Client: How does the starting design sit on its target, a DUF1874 domain-containing protein from Desulfurella?

The target sequence is: MVFLQSLISKNFFDIEILLKFATIHIMVYVLNGPILTNFGLFRYRRITILQAKKILKSSTFISAVGHEATAMLLSDLLEAEIKYNRVAIVMQEGDIAVVFHLLTRLEEGQILSISELCSKDYTLGLLKKLE

The starting antibody Fv is: VH: EVQLVQSGAEVKKPGASVKVSCKASGYTITDDDLYWVRQAPGQGLEWIGEIFFEVSQINFNEKFKSRATLTVDTSTSTAYLELSSLRSEDTAVYYCARDDDEGYWGQGTLVTVSS VL: DIQMTQSPSSLSASVGDRVTITCKASQNIYRDLAWFQQKPGKAPKGLIYSARILYSGVPSRFSGSGSGTDFTLTISSLQPEDFATYYCQQGVYIPITFGQGTKVEIK

Predicted complex (target, then binder):
């Protein structure tokens, strides 16, 4: 469902790709940390802030970010409404997740601004369940 | 092993079009985003645009948007850049590149635009 | 558009030298900076992404640092195969932009 709207863009005319996406139901998640909740074959690769923003702007997504300060930070960083939502998710074949992983331990109650994030080690990744 | 093999050099007159191919092997071409960059003689690198497969979008540098077309043929694992209304300043080496952790680029395609 | 300014434009160095190249962005690009190496007549090759993470197969003598607007590529002990032109690239804003390049020449 998510890819059908993207495939209708004026600059993408490959009908074979369009038909594939029209038959696939894909969920998009936002995660804090690369946590796998079920067995399977996954592909995890780096993405840029720009790539993360494009994914979230073109898709309906479910936040699984269980820390309010992180949800606020990510909403600002990725220019998307990423809500605090303490939930467990189970990814199905074809599902993807934008994964934020802050590598620096935060003190209790600490809230980072975008400028403070710039000085911290973090990663943005794309997790895709293949099987 | 991942490879991106591009079509051969082209010589074109102003106002013509050119279509550069980029054949992928060693992976499924839609697994990673593909982008195009050019380099004029003696100059730096200029980003043309990309196919962002995860959300099936094509993004362009606005400079090229009216003249450039990016396509992919999954049956032949080949991506294409078509640039129309060529000018002498479009003379450059055109590269395709895969956006992944390996940093591989195609070998480049020289397009020369001269009268 | 985000301007990426490299310094120096060129330098001469000997095998074994430590080489430092800087890249400045006209706006905050966080850590989304990549470095590429290009030898004459060849396509660019990825060295570093996310400011400091090495691409696969890149020798450990290459390192990157910086965040925000100021970034550095360092080659700790220059080897004969390192004589090339180096480019930085920002990955935050469309159009994706590159620095003008730094040519590292044999002395």
């Amino acid at each position: 469902m998510v890819f059908l709207q993207s495939l209708i863009s004026k600059n993408f005319f490959d009908i074979e790709i369009l038909l594939k996406f029209a038959t696939i139901h894909i969920m998009v998640y936002v995660l804090n940390g690369p946590i796998l909740t079920n067995f399977g074959l996954f592909r995890y690769r780096r993405i840029t802030i720009l790539q993360a923003k494009k994914i979230l702007k073109s898709s309906t997504f479910i936040s699984a970010v269980g820390h309010e300060a992180t949800a606020m930070l990510l909403s600002d960083l990725l220019e998307a409404e990423i809500k605090y939502n303490r939930v467990a998710i189970v990814m199905q074949e074809g599902d993807i997740a934008v994964v934020f992983h802050l590598l620096t331990r935060l003190e209790e109650g600490q809230i980072l601004s975008i400028s403070e994030l710039c000085s911290k080690d973090y990663t943005l990744g794309l997790l895709k369940k293949l099987e | 092993e991942v490879q991106l093999v591009q079509s051969g050099a082209e010589v074109k007159k102003p106002g013509a079009s050119v279509k550069v191919s980029c054949k992928a092997s060693g992976y499924t071409i839609t697994d990673d985003d593909l982008y195009w960059v050019r380099q004029a003689p003696g100059q730096g690198l200029e980003w043309i645009g990309e196919i962002f497969f995860e959300v099936s979008q094509i993004n362009f540098n606005e400079k090229f948007k009216s003249r450039a077309t990016l396509t992919v043929d999954t049956s032949t694992s080949t991506a294409y850049l078509e640039l129309s209304s060529l000018r002498s300043e479009d003379t450059a080496v055109y590269y395709c590149a895969r956006d992944d952790d390996e940093g591989y680029w195609g070998q480049g395609t020289l397009v020369t635009v001269s009268s | 558009d985000i301007q990426m300014t490299q310094s120096p434009s060129s330098l001469s160095a000997s095998v074994g030298d430590r080489v430092t190249i800087t890249c400045k962005a006209s706006q905050n690009i966080y850590r989304d900076l990549a470095w590429f190496q290009q030898k004459p007549g060849k396509a660019p090759k990825g060295l570093i992404y996310s400011a400091r993470i090495l691409y696969s197969g890149v020798p450990s003598r290459f390192s990157g640092s910086g965040s925000g607007t100021d970034f550095t590529l360092t080659i700790s002990s220059l080897q004969p195969e390192d004589f090339a032109t180096y480019y930085c690239q920002q990955g935050v804003y469309i159009p994706i932009t590159f620095g003008q390049g730094t040519k590292v020449e044999i002395k």

Consultant: All structures and outcomes here come from evaluating computer-built interfaces, not from measurement. H: and L: mark the antibody's heavy and light chains, each numbered sequentially; unprefixed residues are the target's.

The heavy chain meets a basic strand, with H:Asp32 and H:Glu54 pairing with Arg45, while H:Phe52 rests on helical Gln51, Lys54 and Ile55. In the light chain, L:Tyr30 lies against Ile49, Leu77 and Ile114, and L:Arg31 and L:Arg52 form salt bridges with Asp121.

Client: What does H:Asp33Ile/L:Arg31Glu do?

Consultant: It is computed to be strongly unfavorable, with no reliable pose. In CDR-H1, isoleucine cannot keep the aspartate's hydrogen bond to Gln51. In CDR-L1, glutamate replaces an arginine that bonds to Asp121 and the Lys120 backbone, so repulsion is plausible. The starting design remains the working design.

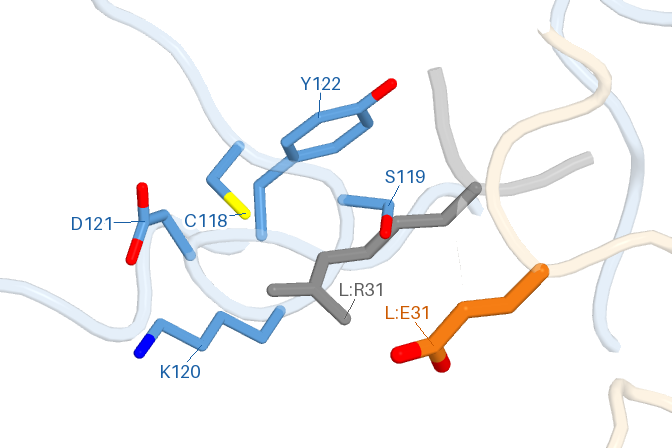
L:Arg31Glu beside target residues Cys118 to Tyr122, with the old side chain gray, the new one orange and the target blue. Dashes in these pictures mark polar contacts in a single prediction; the discussion ignores those that don't recur across predictions.

Client: And H:Phe53Gln/L:Arg52Asp?

Consultant: This variant is also computed to be very unfavorable, and its placement is uncertain. H:Phe53, in CDR-H2, has no consistent contact to lose. L:Arg52, in CDR-L2, pairs with Asp121, so the charge reversal is the likelier cause, though it is not tested alone.

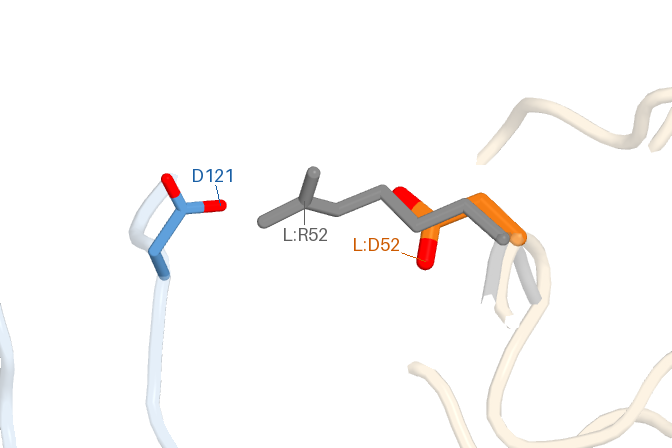
L:Arg52Asp with the target's Asp121.

Client: How about H:Asp100Ser/L:Ile94Glu?

Consultant: The pair is computed to be favorable and becomes the working design. In CDR-L3, glutamate keeps isoleucine's contact with Leu50 and adds a salt bridge to Lys54, which suits a site offering both carbon surface and positive charge. In CDR-H3, H:Asp100 only grazes Arg46, and serine finds no steady partner. H:Asn59, L:Gly91 and L:Val92 also gain contacts along the helix.

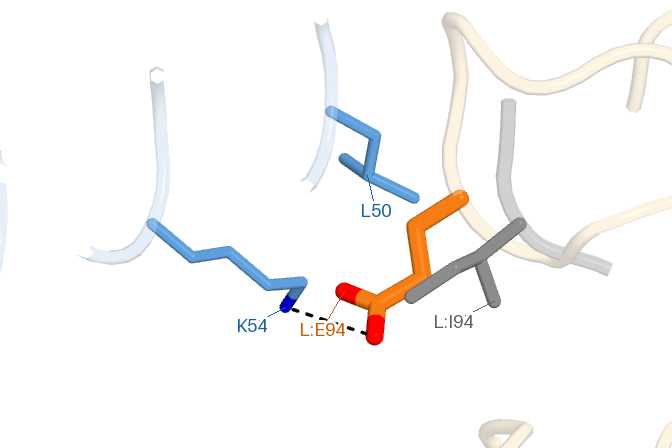
L:Ile94Glu with the target's Leu50 and Lys54.

Client: What happens with H:Ile58Leu/L:Asp32Asn?

Consultant: That is computed to be unfavorable, so it is dropped. H:58 has no stable target contact either way. L:Asp32, in CDR-L1, sits against Thr48 and Ile49 and hydrogen-bonds to the Ile49 backbone; asparagine keeps only the Ile49 packing. A carboxylate may be the better partner for that backbone.

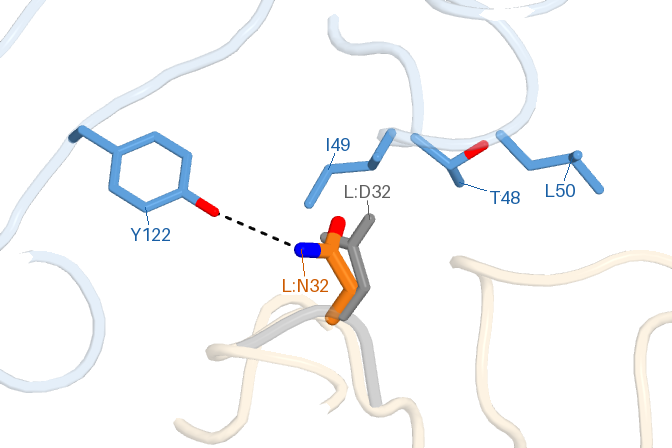
L:Asp32Asn with the target's Thr48, Ile49, Leu50 and Tyr122.

Client: What about L:Arg31Asp/L:Tyr93Met?

Consultant: The variant is computed to be highly unfavorable and is discarded. Both original residues touch the target only lightly here, as does the methionine. Aspartate reaches Cys118 and the Ser119 backbone, but the pose shifts, and despite new contacts elsewhere, L:Ser67, L:Gly91 and L:Val92 lose theirs with Cys118, Leu50 and Ile49. An acid near Asp121 may again be the trouble.

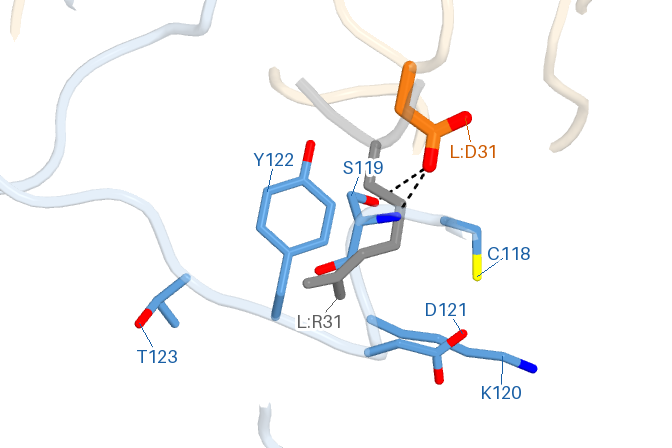
L:Arg31Asp with target residues Cys118 to Thr123.

Client: How does L:Asn28Ile/L:Glu94Trp fare?

Consultant: It is computed to be unfavorable by a wide margin. L:28 just brushes Cys118 before and after. Tryptophan lies against Leu50 and Lys54 but gives up the salt bridge, while L:Val92 loses its backbone bond to Lys53 and L:Ile96 leaves Leu50. The large ring may disturb CDR-L3. The working design stays.

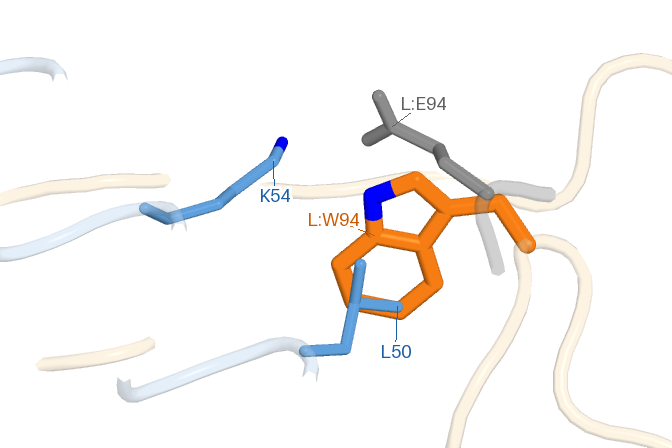
L:Glu94Trp with the target's Leu50 and Lys54.

Client: And H:Asp32Tyr/L:Arg52Lys?

Consultant: These are computed to be favorable, and both are carried forward. In CDR-H1, tyrosine trades a salt bridge with Arg45 for packing against it, an arrangement that suits an aromatic ring and arginine's flat end. Lysine preserves the Asp121 bridge, and H:Glu50 gains one with Lys54. Neither mutation can be credited alone.

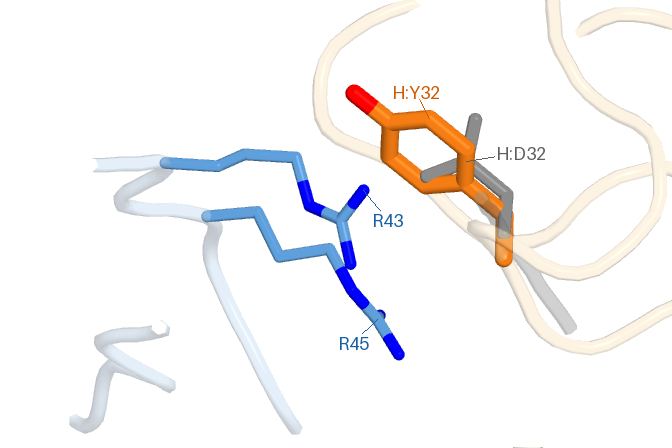
H:Asp32Tyr with the target's Arg43 and Arg45.

Client: What comes of L:Lys52His/L:Val92Leu?

Consultant: The change is computed to be neutral and is not kept. Histidine loses the Asp121 bridge; leucine still meets Ile49 but drops the backbone bond to Lys53. H:Glu54, L:Arg31 and L:Asp32 lose interactions too. The contacts do not explain the even result, but L:52's bridge appears dispensable here.

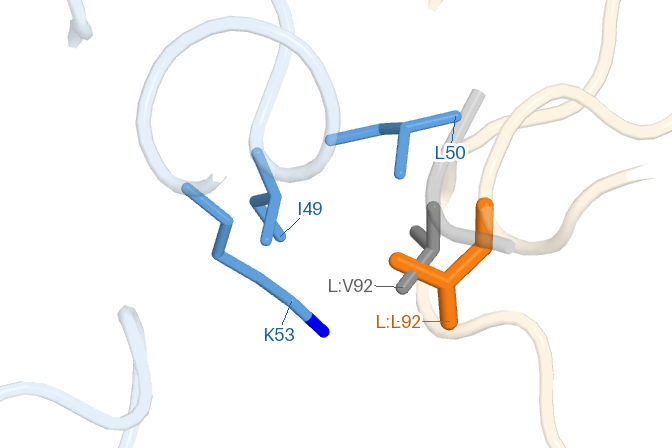
L:Val92Leu with the target's Ile49, Leu50 and Lys53.

Client: What about L:Tyr30Trp/L:Glu94Ile?

Consultant: Together they are computed to be unfavorable, leaving the working design as it is. Tryptophan covers the same hydrophobic patch as tyrosine, Ile49, Leu77, Ile114 and Cys118, and adds Leu117. Isoleucine touches Leu50 and Lys54 but cannot pair with the lysine's charge. That loss may outweigh the wider coverage.

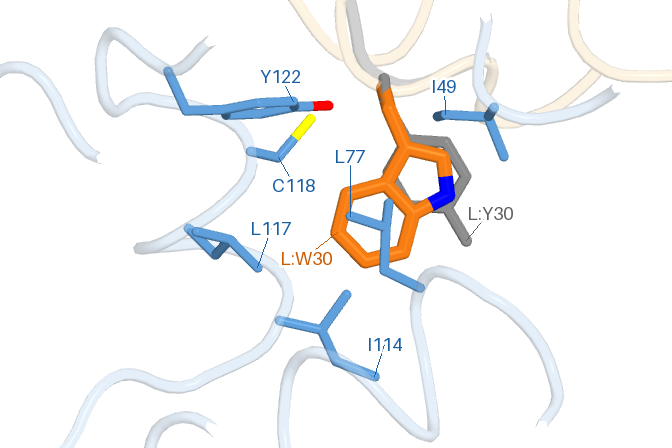
L:Tyr30Trp with the target's Ile49, Leu77, Ile114, Leu117, Cys118 and Tyr122.

Client: And H:Phe53Asp/H:Asp101Phe?

Consultant: This is computed to make little difference and is set aside. H:53 gives up a contact it now has with Ile17. In CDR-H3, phenylalanine spreads over Arg46, Ile47 and Thr48, where aspartate only skims Arg46. However, H:Asp33 loses a salt bridge to Arg45, and H:Asp99 and H:Ser100 lose bonds to Arg46, so gains and losses may cancel.

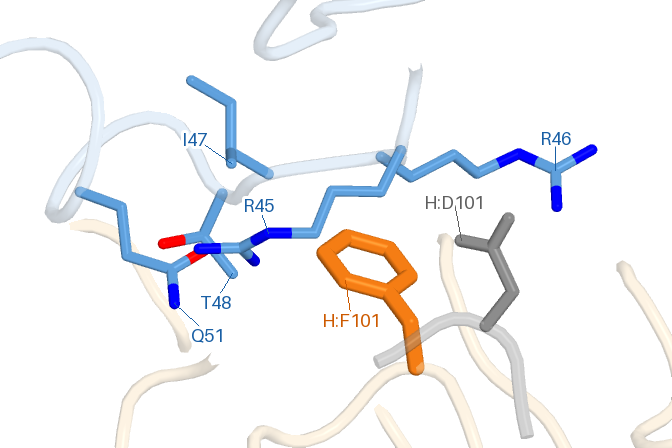
H:Asp101Phe with target residues Arg45 to Thr48 and Gln51.

Client: What does H:Asp33Asn/H:Val55Ile do?

Consultant: It is computed to be favorable, giving a new working design. In CDR-H2, isoleucine extends valine's contact with the target's Ile55 to Lys54 and Ser58, plausibly fitting the helix better. Asparagine replaces an Arg45 salt bridge and a Gln51 hydrogen bond with a hydrogen bond to Arg45, so charge seems unnecessary at H:33. Lys54 gains a hydrogen bond from H:Asn59 and loses its H:Glu50 bridge.

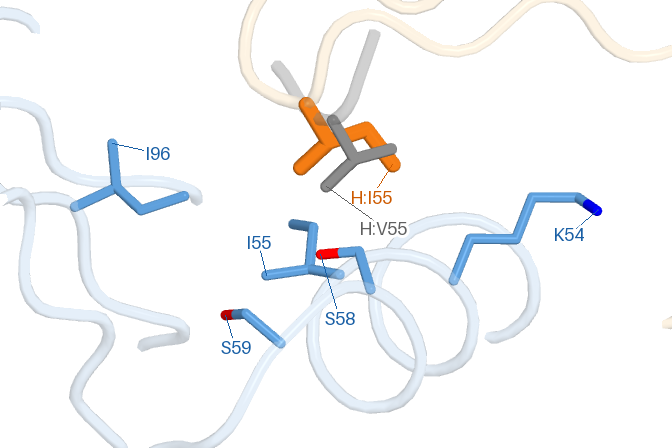
H:Val55Ile with the target's Lys54, Ile55, Ser58, Ser59 and Ile96.

Client: How about H:Phe52Tyr/L:Asp32Ile?

Consultant: The combination is computed to be severely unfavorable and is rejected, with no dependable pose to inspect. Tyrosine adds a hydroxyl where H:Phe52 nestles against Gln51, Lys54 and Ile55, and there may be no room. Isoleucine cannot make L:Asp32's hydrogen bond to the Ile49 backbone. Either could be responsible.

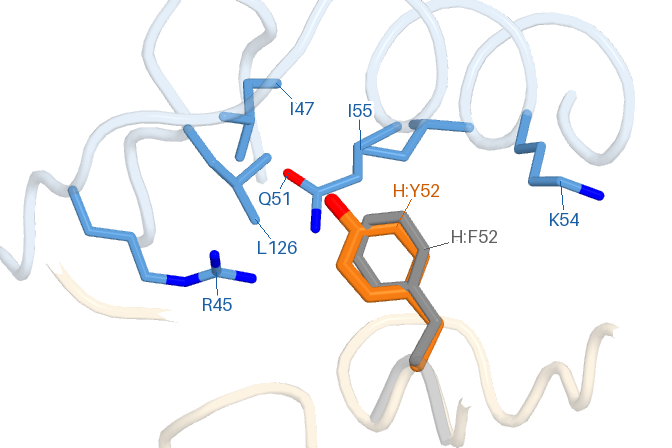
H:Phe52Tyr with the target's Arg45, Ile47, Gln51, Lys54, Ile55 and Leu126.

Client: And L:Tyr49Glu/L:Val92Ser?

Consultant: This variant is computed to be about even, so it is not adopted. At framework position L:49, packing on Arg46 becomes a salt bridge. Serine loses valine's Ile49 contact and backbone bond to Lys53, only grazing Leu50. H:Glu50 regains Lys54, while H:Asn59, H:Ser100 and L:Asp32 each lose an interaction. The new charge pairs may offset those losses.

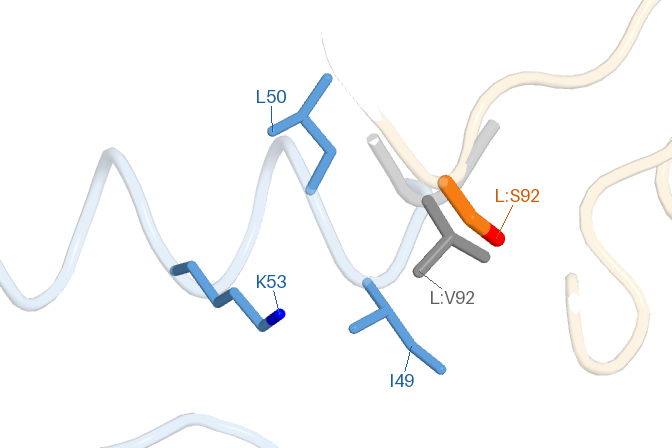
L:Val92Ser with the target's Ile49, Leu50 and Lys53.

Client: What happens with H:Ser56Asn/L:Tyr93Asp?

Consultant: It too is computed to be neutral, and the working design stands. Neither residue at H:56 engages the target steadily. In CDR-L3, aspartate turns tyrosine's glancing contact with Leu50 and Lys53 into a Lys53 salt bridge. Perhaps that bridge only repays the cost of shedding water.

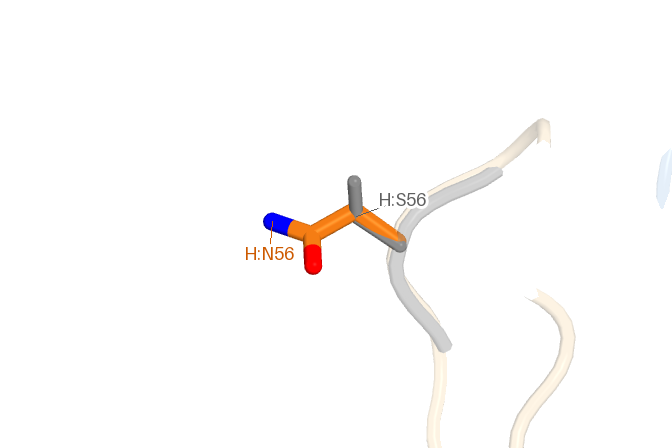
H:Ser56Asn, with no target residue near enough to draw.

Client: What about H:Ser100Tyr/L:Glu94Ile?

Consultant: That pair is computed to be unfavorable and is not retained. Tyrosine rests on Thr48 but loses serine's backbone bond to Arg46. Isoleucine keeps Leu50 without the Lys54 bridge. H:Asp31 gains a bond to Arg45, but L:Gly91 loses its bonds to Thr48 and Leu50, and L:Ser67 its bond to Cys118. This again suggests that L:94 benefits from an acid.

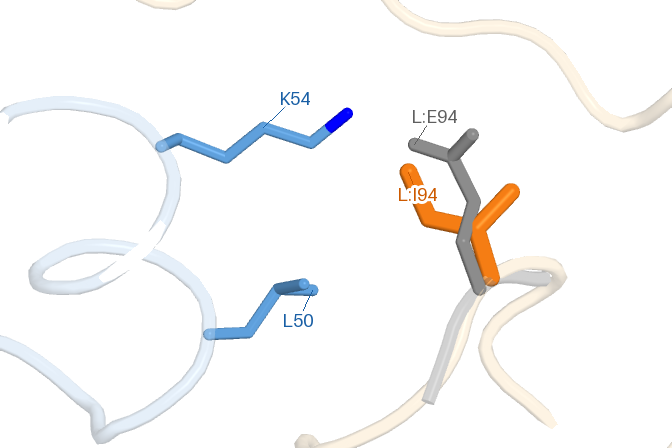
L:Glu94Ile with the target's Leu50 and Lys54, the old binder overlaid on the new pose.

Client: Which design is best overall?

Consultant: The working design, carrying H:Asp32Tyr/H:Asp33Asn/H:Val55Ile/H:Asp100Ser/L:Arg52Lys/L:Ile94Glu. It is computed to be far more favorable than the start, with a confidently modelled interface.

Its sequence is: VH: EVQLVQSGAEVKKPGASVKVSCKASGYTITDYNLYWVRQAPGQGLEWIGEIFFEISQINFNEKFKSRATLTVDTSTSTAYLELSSLRSEDTAVYYCARDSDEGYWGQGTLVTVSS VL: DIQMTQSPSSLSASVGDRVTITCKASQNIYRDLAWFQQKPGKAPKGLIYSAKILYSGVPSRFSGSGSGTDFTLTISSLQPEDFATYYCQQGVYEPITFGQGTKVEIK

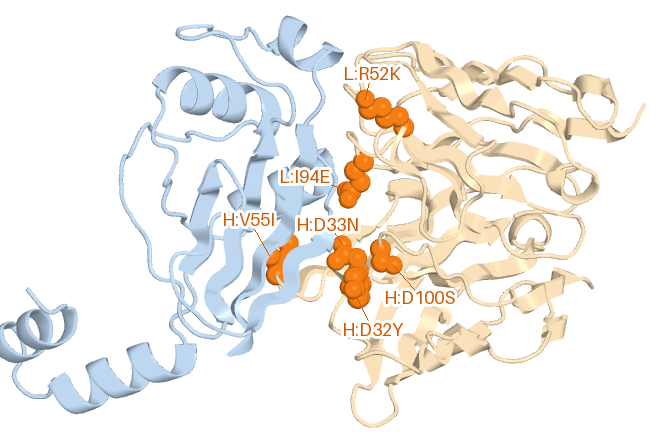
The whole final complex, with the target pale blue, the binder pale orange and side chains that differ from the start as orange spheres.

Client: So what does this target want from a binder?

Consultant: The predictions favor a mix of acids and packing residues on its basic face, although paired mutations leave individual contributions uncertain. H:Asp31, H:Glu54 and H:Asp99 pair with Arg43, Arg45 and Arg46, alongside aromatic H:Tyr32, polar H:Asn33 and small H:Ser100. Along the helix, the predictions favor phenylalanine at H:52, isoleucine at H:55, and glutamate at L:94 to meet both Leu50 and Lys54. L:Tyr30 covers the hydrophobic patch, L:Asp32 holds the Ile49 backbone, and basic residues at L:31 and L:52 complement Asp121, though histidine is tolerated at L:52.

They argue against acids at L:31 or L:52, hydrophobic replacements at L:94, and giving up L:Asp32. Isoleucine at H:33 and tyrosine at H:52 are also suspect. Extra salt bridges or wider packing bring no assured gain in predicted binding, especially when existing polar contacts are lost in exchange.